A lone phenylalanine, set in a helix among aliphatic side chains, was the only aromatic residue at this site on the target, a DUF2007 domain-containing protein from a Deltaproteobacteria bacterium. The binder was a nanobody, numbered here sequentially and not by an antibody scheme. All structures and binding effects were computed, and none was tested experimentally.

Target sequence: MAVIRLPEIEEIFTVLERLGVSREAVVIPLTKHDPGTARVLADERVEIVAPESATVAAWLPTLETLLRELLAGRAED

Starting nanobody: EVQLVESGGGLVQAGDSLRLSCTASGRTLSGALVAWFRQAPGKEREFVSVIIFDNGSADYADSVRGRFSISADSAKNTVYLQMNSLKPEDTAVYYCAVTDYIRYYGGYTAGSYDHWGQGTQVTVSS

The predicted pose of the binder on its target:
Amino acid sequence: MAVIRLPEIEEIFTVLERLGVSREAVVIPLTKHDPGTARVLADERVEIVAPESATVAAWLPTLETLLRELLAGRAED
Amino acid sequence: EVQLVESGGGLVQAGDSLRLSCTASGRTLSGALVAWFRQAPGKEREFVSVIIFDNGSADYADSVRGRFSISADSAKNTVYLQMNSLKPEDTAVYYCAVTDYIRYYGGYTAGSYDHWGQGTQVTVSS
Repeated sequence: MAVIRLPEIEEIFTVLERLGVSREAVVIPLTKHDPGTARVLADERVEIVAPESATVAAWLPTLETLLRELLAGRAED
Repeated sequence: EVQLVESGGGLVQAGDSLRLSCTASGRTLSGALVAWFRQAPGKEREFVSVIIFDNGSADYADSVRGRFSISADSAKNTVYLQMNSLKPEDTAVYYCAVTDYIRYYGGYTAGSYDHWGQGTQVTVSS
């Protein structure tokens, strides 16, 4: 079972900072699952799950797209 | 029920080494982020070191980098802190802590952790 590494967590935080997402609003499970997701939890935190099938570095553009879609959806609601 | 038990503390002289152990019962440390914090009298609990149990990815506070080493033993469900070149400033109660999630600043703050051990005293005399 693939598990995230500390440098990969920092890569994710760099995307969050660029998008203005508060670190307090995010939860990152240590266990990776394909295809990787970002979703809003019932308590309004954002859960980010890294994929198994790609490195986090390679996945960051996908994560940014997912987060931008979540942020845009929340602003329209 | 999760329990973390620290051991290996004691009274030593400056320059000595100690190895602390943190053994978990009630859960496997697989899938966990495990950290050591320490608290000197009258001070707040401060970060010492962190490890991702399954892959050994680790980091250290600047004050201990190069002197302390964190490691994991999956067979014993245990995390170790090897403390070399101990200084009187390292005197504190050392706590281990565990969580399944990354939150806040990536496990570098006490608020990131769900379960804590009771602590083991380390005293370094000059």

At the start, the binder's CDR2 lay along the target's N-terminal stretch. Ile52 packed against Ile4, Arg5 and Leu6, Asn55 hydrogen-bonded to the backbone of Val3 and Ile4, and Ser57 rested on Arg5 while bonding to the backbone of Leu6. In CDR3, Ile102 sat among target Ile9, Phe13, Ile28 and Leu30 and made a main-chain hydrogen bond with Ile28. Nearby, Tyr101 met target Val27 and Tyr104 met target Glu24. Each variant was made from, and compared with, the best design so far, called the template.

Ala32Tyr, in CDR1, was predicted to leave binding about the same. Alanine only grazed target Leu30, and the much larger tyrosine did no more, so the ring apparently found nothing useful to cover. Ala32 stayed.

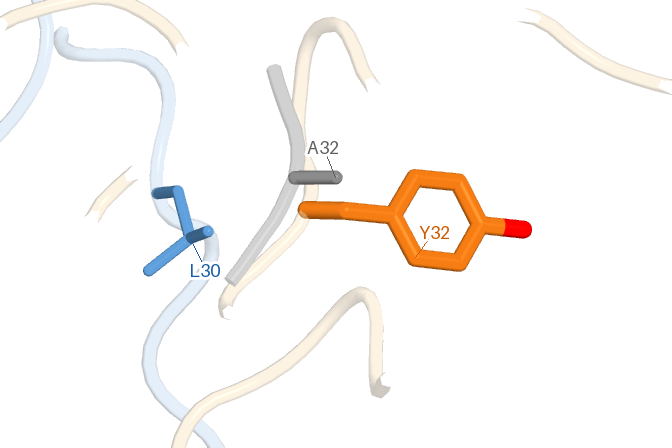
Ala32Tyr beside target Leu30, with the old side chain in gray, the new one in orange and target residues in blue. Dashes in these pictures mark polar contacts in a single prediction; the description keeps to bonds found in a majority of the models.

Leu33Phe, at the next CDR1 position, was predicted to impair binding. Leucine had lightly touched target Leu6 and Leu30, whereas the variant could not be placed reliably on the target. A rigid aromatic ring may have been a poor fit there, and it was not kept.

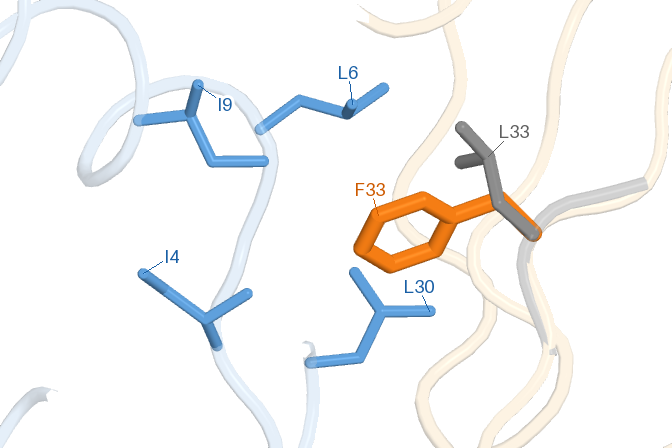
Leu33Phe laid onto the template's pose, with target Ile4, Leu6, Ile9 and Leu30.

The CDR2 variant Asn55Leu was expected to be a weaker binder. Leucine is close to asparagine in size but cannot make its hydrogen bonds to the backbone of target Val3 and Ile4. That was a plausible cause, although the model gave no dependable pose to confirm it.

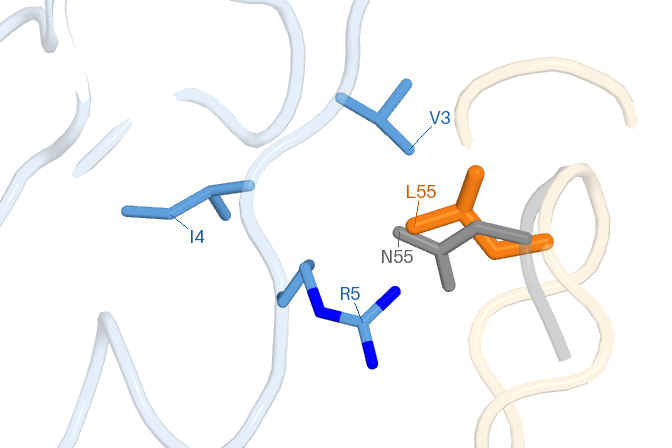
Asn55Leu with target Val3, Ile4 and Arg5.

Together, Val50Ser and Asn55Gln in CDR2 were predicted to impair binding. Serine removed a small hydrophobic group that had brushed target Leu6, and glutamine lengthened the side chain that had bonded to Val3 and Ile4. The variant's placement was uncertain, and the loss could not be assigned to either mutation. The starting design remained the template.

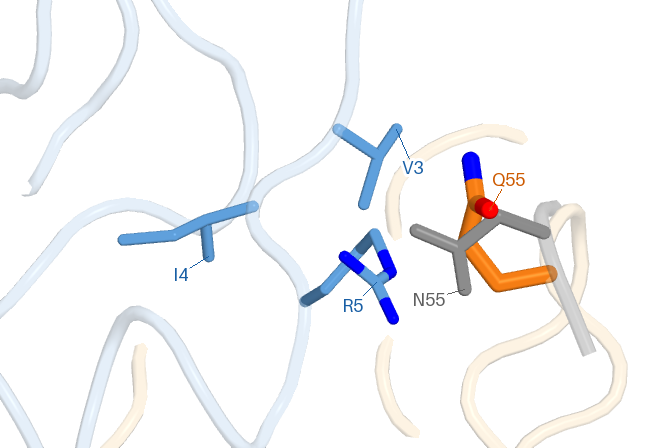
Asn55Gln with target Val3, Ile4 and Arg5.

Gly31Ser, in CDR1, was predicted to improve binding. Glycine had made only marginal contact with target Leu30, while serine formed a hydrogen bond to Thr31 in the same target loop. Having a side chain that reached this loop probably helped, and the variant became the template.

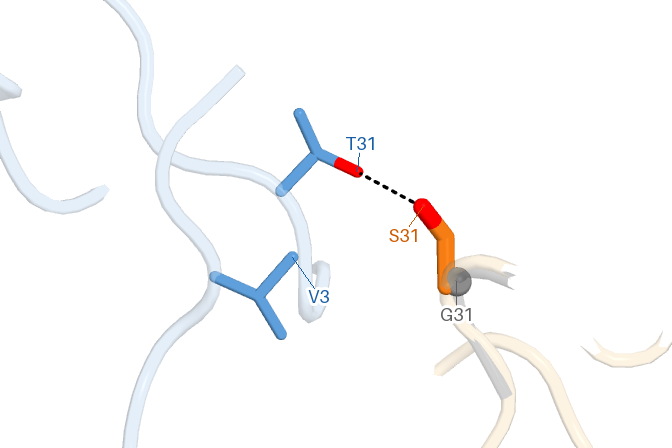
Gly31Ser with target Val3 and Thr31.

Changing that position again, Ser31Ile gave what was expected to be a stronger binder still. It traded the hydrogen bond to target Thr31 for packing against Val3 and Leu30. Covering those nonpolar side chains seemed to be worth more than the polar contact, and Ile31 was carried forward.

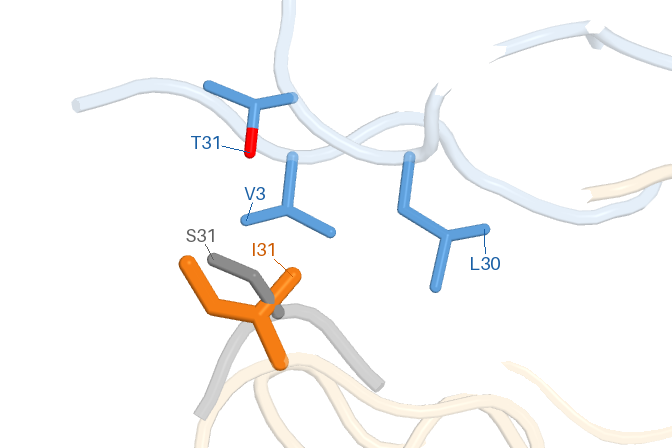
Ser31Ile with target Val3, Leu30 and Thr31.

Ile52Thr, in CDR2, was predicted to impair binding severely. Isoleucine had lain against target Ile4, Arg5 and Leu6, but threonine only skimmed Val3, Ile4 and Leu6. Both residues are beta-branched, so the likely problem was the loss of nonpolar bulk over a largely hydrophobic strip. Ile52 was retained.

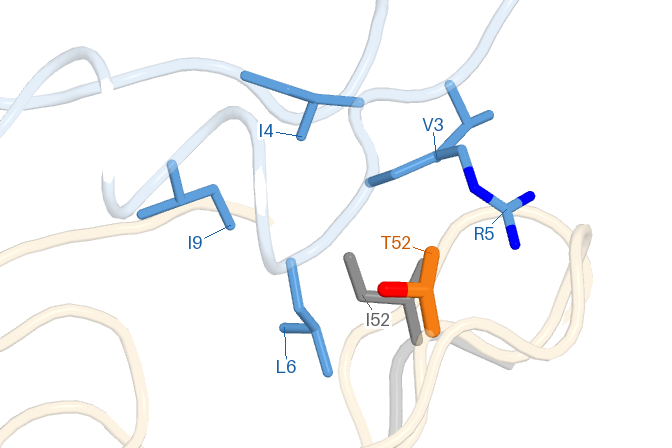
Ile52Thr with target Val3, Ile4, Arg5, Leu6 and Ile9.

With Tyr101His in CDR3, predicted binding was essentially unchanged. Tyrosine's packing on target Val27 gave way to faint contact with Pro29 and Leu30. Binder Ile102 also lost its main-chain bond to Ile28, and binder Tyr105 lost a contact with Arg23. The contacts did not explain why these losses cost so little. The template kept Tyr101.

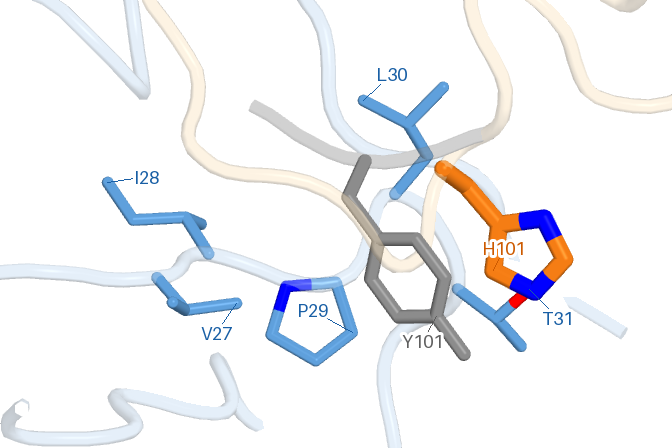
Tyr101His with the target segment from Val27 to Thr31.

The CDR1 variant Leu33Met was expected to be a stronger binder and became the template. Like leucine, methionine only brushed target Leu6 and Leu30. The differences lay elsewhere, as binder Val50 settled against Leu6 and Ile31 came away from Val3. A flexible, unbranched chain may have allowed an adjustment that leucine and phenylalanine did not, but its own contacts offered no clear explanation.

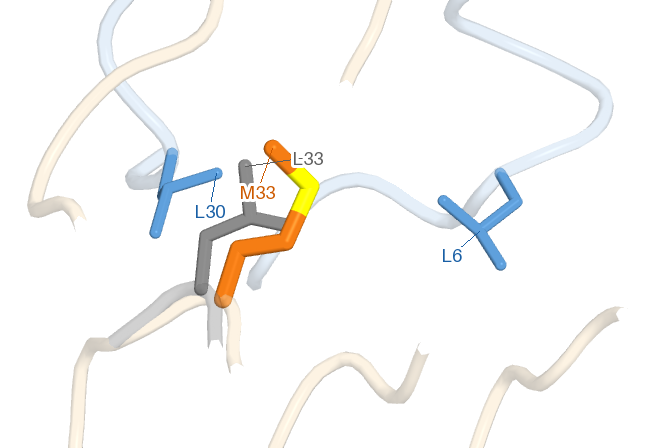
Leu33Met with target Leu6 and Leu30.

Ser57Trp, in CDR2, was predicted to impair binding greatly. Serine had fitted against target Arg5 and hydrogen-bonded to the backbone of Leu6, and no trustworthy pose emerged with tryptophan. So close an approach to the target's main chain probably left little room for an indole, which also lacked serine's hydroxyl. Ser57 stayed.

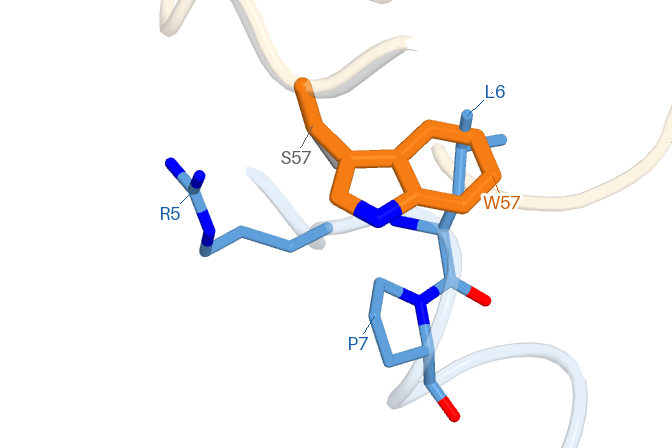
Ser57Trp laid onto the template's pose, with target Arg5, Leu6 and Pro7.

A variant combining Asn55Glu in CDR2 with Tyr105Phe in CDR3 was expected to be a far weaker binder. Glutamate still lay against target Arg5 but lost the hydrogen bonds to Val3 and Ile4, along with one from Asn55's own backbone to Arg5. Binder Ser57 shifted its packing from Arg5 to Leu6, and binder Asp54 lost contact with Val3. Phe105 rested on target Arg23 as tyrosine had, so suspicion fell on position 55, though neither mutation was tried alone. Both were dropped.

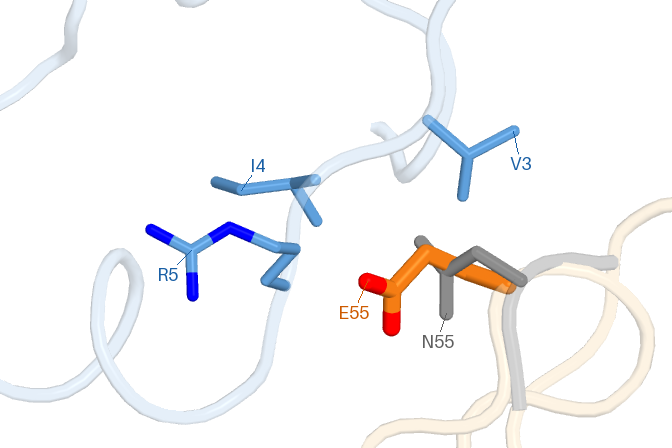
Asn55Glu with target Val3, Ile4 and Arg5.

On its own, Asn55Met was predicted to impair binding sharply. Methionine packed against target Val3 but made none of asparagine's hydrogen bonds. Binder Ile31 regained contact with Val3 as Asp54 lost it, and binder Arg103 came near the like-charged target Arg45. Nonpolar contact apparently could not replace bonding to the target's backbone, and Asn55 remained.

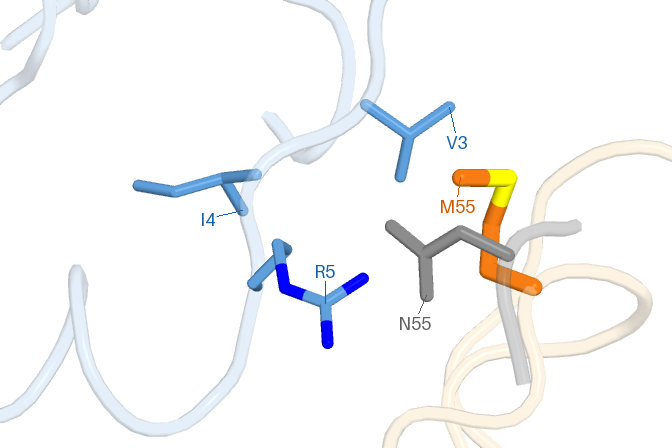
Asn55Met with target Val3, Ile4 and Arg5.

Ile31Pro in CDR1, paired with Ile102Ala in CDR3, was predicted to improve binding, and both entered the template. Ile31 had been touching target Met1 and Leu30, and proline kept only Leu30. Ala102 retained Ile9 and the main-chain bond with Ile28 but gave up packing on Phe13, Ile28 and Leu30. This thinner set of contacts did not account for the gain. Proline may have stiffened CDR1, or alanine may have eased crowding, but neither could be credited separately.

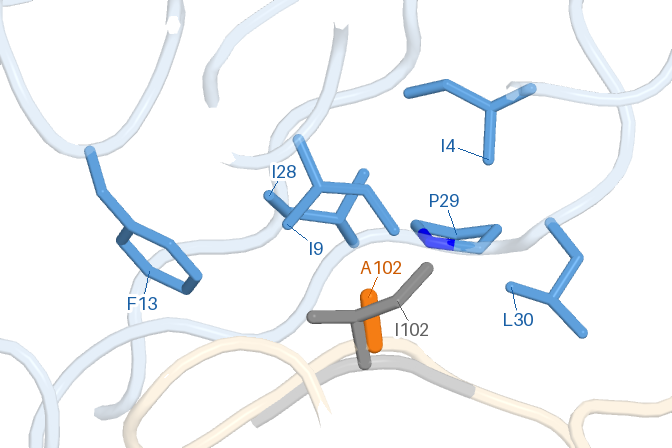
Ile102Ala with target Ile4, Ile9, Phe13, Ile28, Pro29 and Leu30.

Asp59Ile, in CDR2, was expected to yield a weaker binder. Isoleucine packed against target Leu6, which aspartate had hardly reached. Binder Met33 and Ser57 gained packing on Leu30 and Leu6 respectively, and Tyr104 moved from target Glu24 to Leu16. The added hydrophobic contact left the loss unexplained, unless the CDR3 shift was costly. Asp59 was kept.

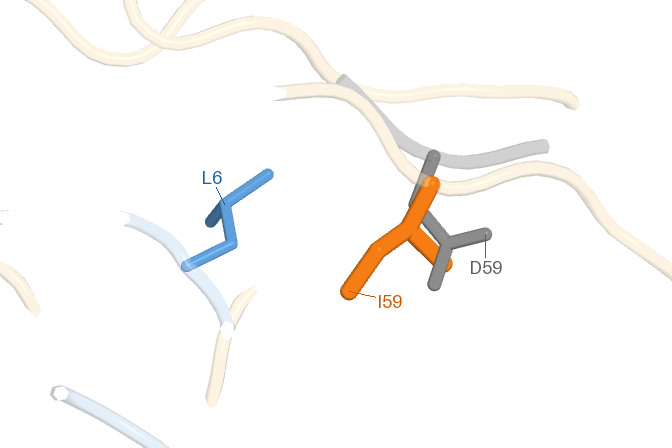
Asp59Ile with target Leu6.

The Asn55Ile variant was expected to be a much weaker binder. Isoleucine lay against target Val3 and Arg5, but the hydrogen bonds to Val3, Ile4 and Arg5 were gone. As with methionine, a nonpolar side chain probably left the target's backbone groups without a partner. The template was unchanged.

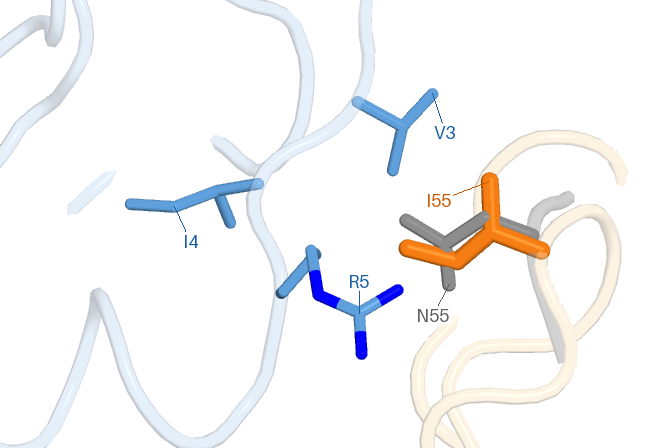
Asn55Ile with target Val3, Ile4 and Arg5.

Asp54Tyr, in CDR2, was predicted to impair binding. Tyrosine kept aspartate's contact with target Val3 and also reached Met1. Meanwhile, binder Pro31 moved from Leu30 to Val3, and Ile52 picked up Arg5. Contact with a possibly mobile chain end may have been a poor exchange for Leu30, and the mutation was not adopted.

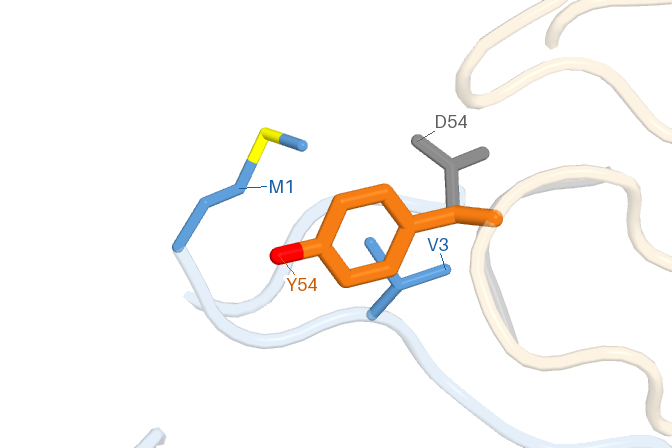
Asp54Tyr with target Met1 and Val3.

The best design overall carried Gly31Pro, Leu33Met and Ile102Ala, and it was expected to be a far stronger binder than the starting nanobody. Its interface was modeled with confidence.

Final nanobody: EVQLVESGGGLVQAGDSLRLSCTASGRTLSPAMVAWFRQAPGKEREFVSVIIFDNGSADYADSVRGRFSISADSAKNTVYLQMNSLKPEDTAVYYCAVTDYARYYGGYTAGSYDHWGQGTQVTVSS

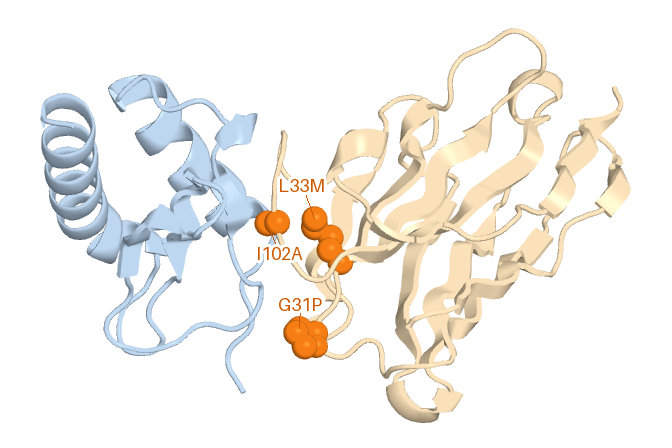
The whole final complex, with the target in pale blue, the binder in pale orange and the side chains that differ from the start as orange spheres.

Above all, the predictions favored a binder whose CDR2 hydrogen-bonded to the target's backbone from Val3 to Leu6. That meant asparagine at 55, where every variant with a replacement fared worse, and a small hydroxyl-bearing serine at 57. Around them, hydrophobic Ile52 and Val50 covered target Leu6, and Asp54 met Val3. In CDR1, they favored a nonpolar residue at 31 against target Leu30 and a flexible methionine at 33.

In CDR3, the best design kept the main-chain bond from position 102 to target Ile28. Alanine sufficed there, at least alongside Pro31, without packing on Phe13. Tyrosines 101, 104 and 105 covered target Val27, Arg23 and Glu24, although histidine was tolerated at 101. Binder Arg103 sat near target Arg45, a possible repulsion that no mutation probed.

The predictions argued against aromatic bulk at 33, 54 or 57, a smaller polar residue at 52, isoleucine at 59, and exchanging the hydrogen bonds of Asn55 for hydrophobic contact.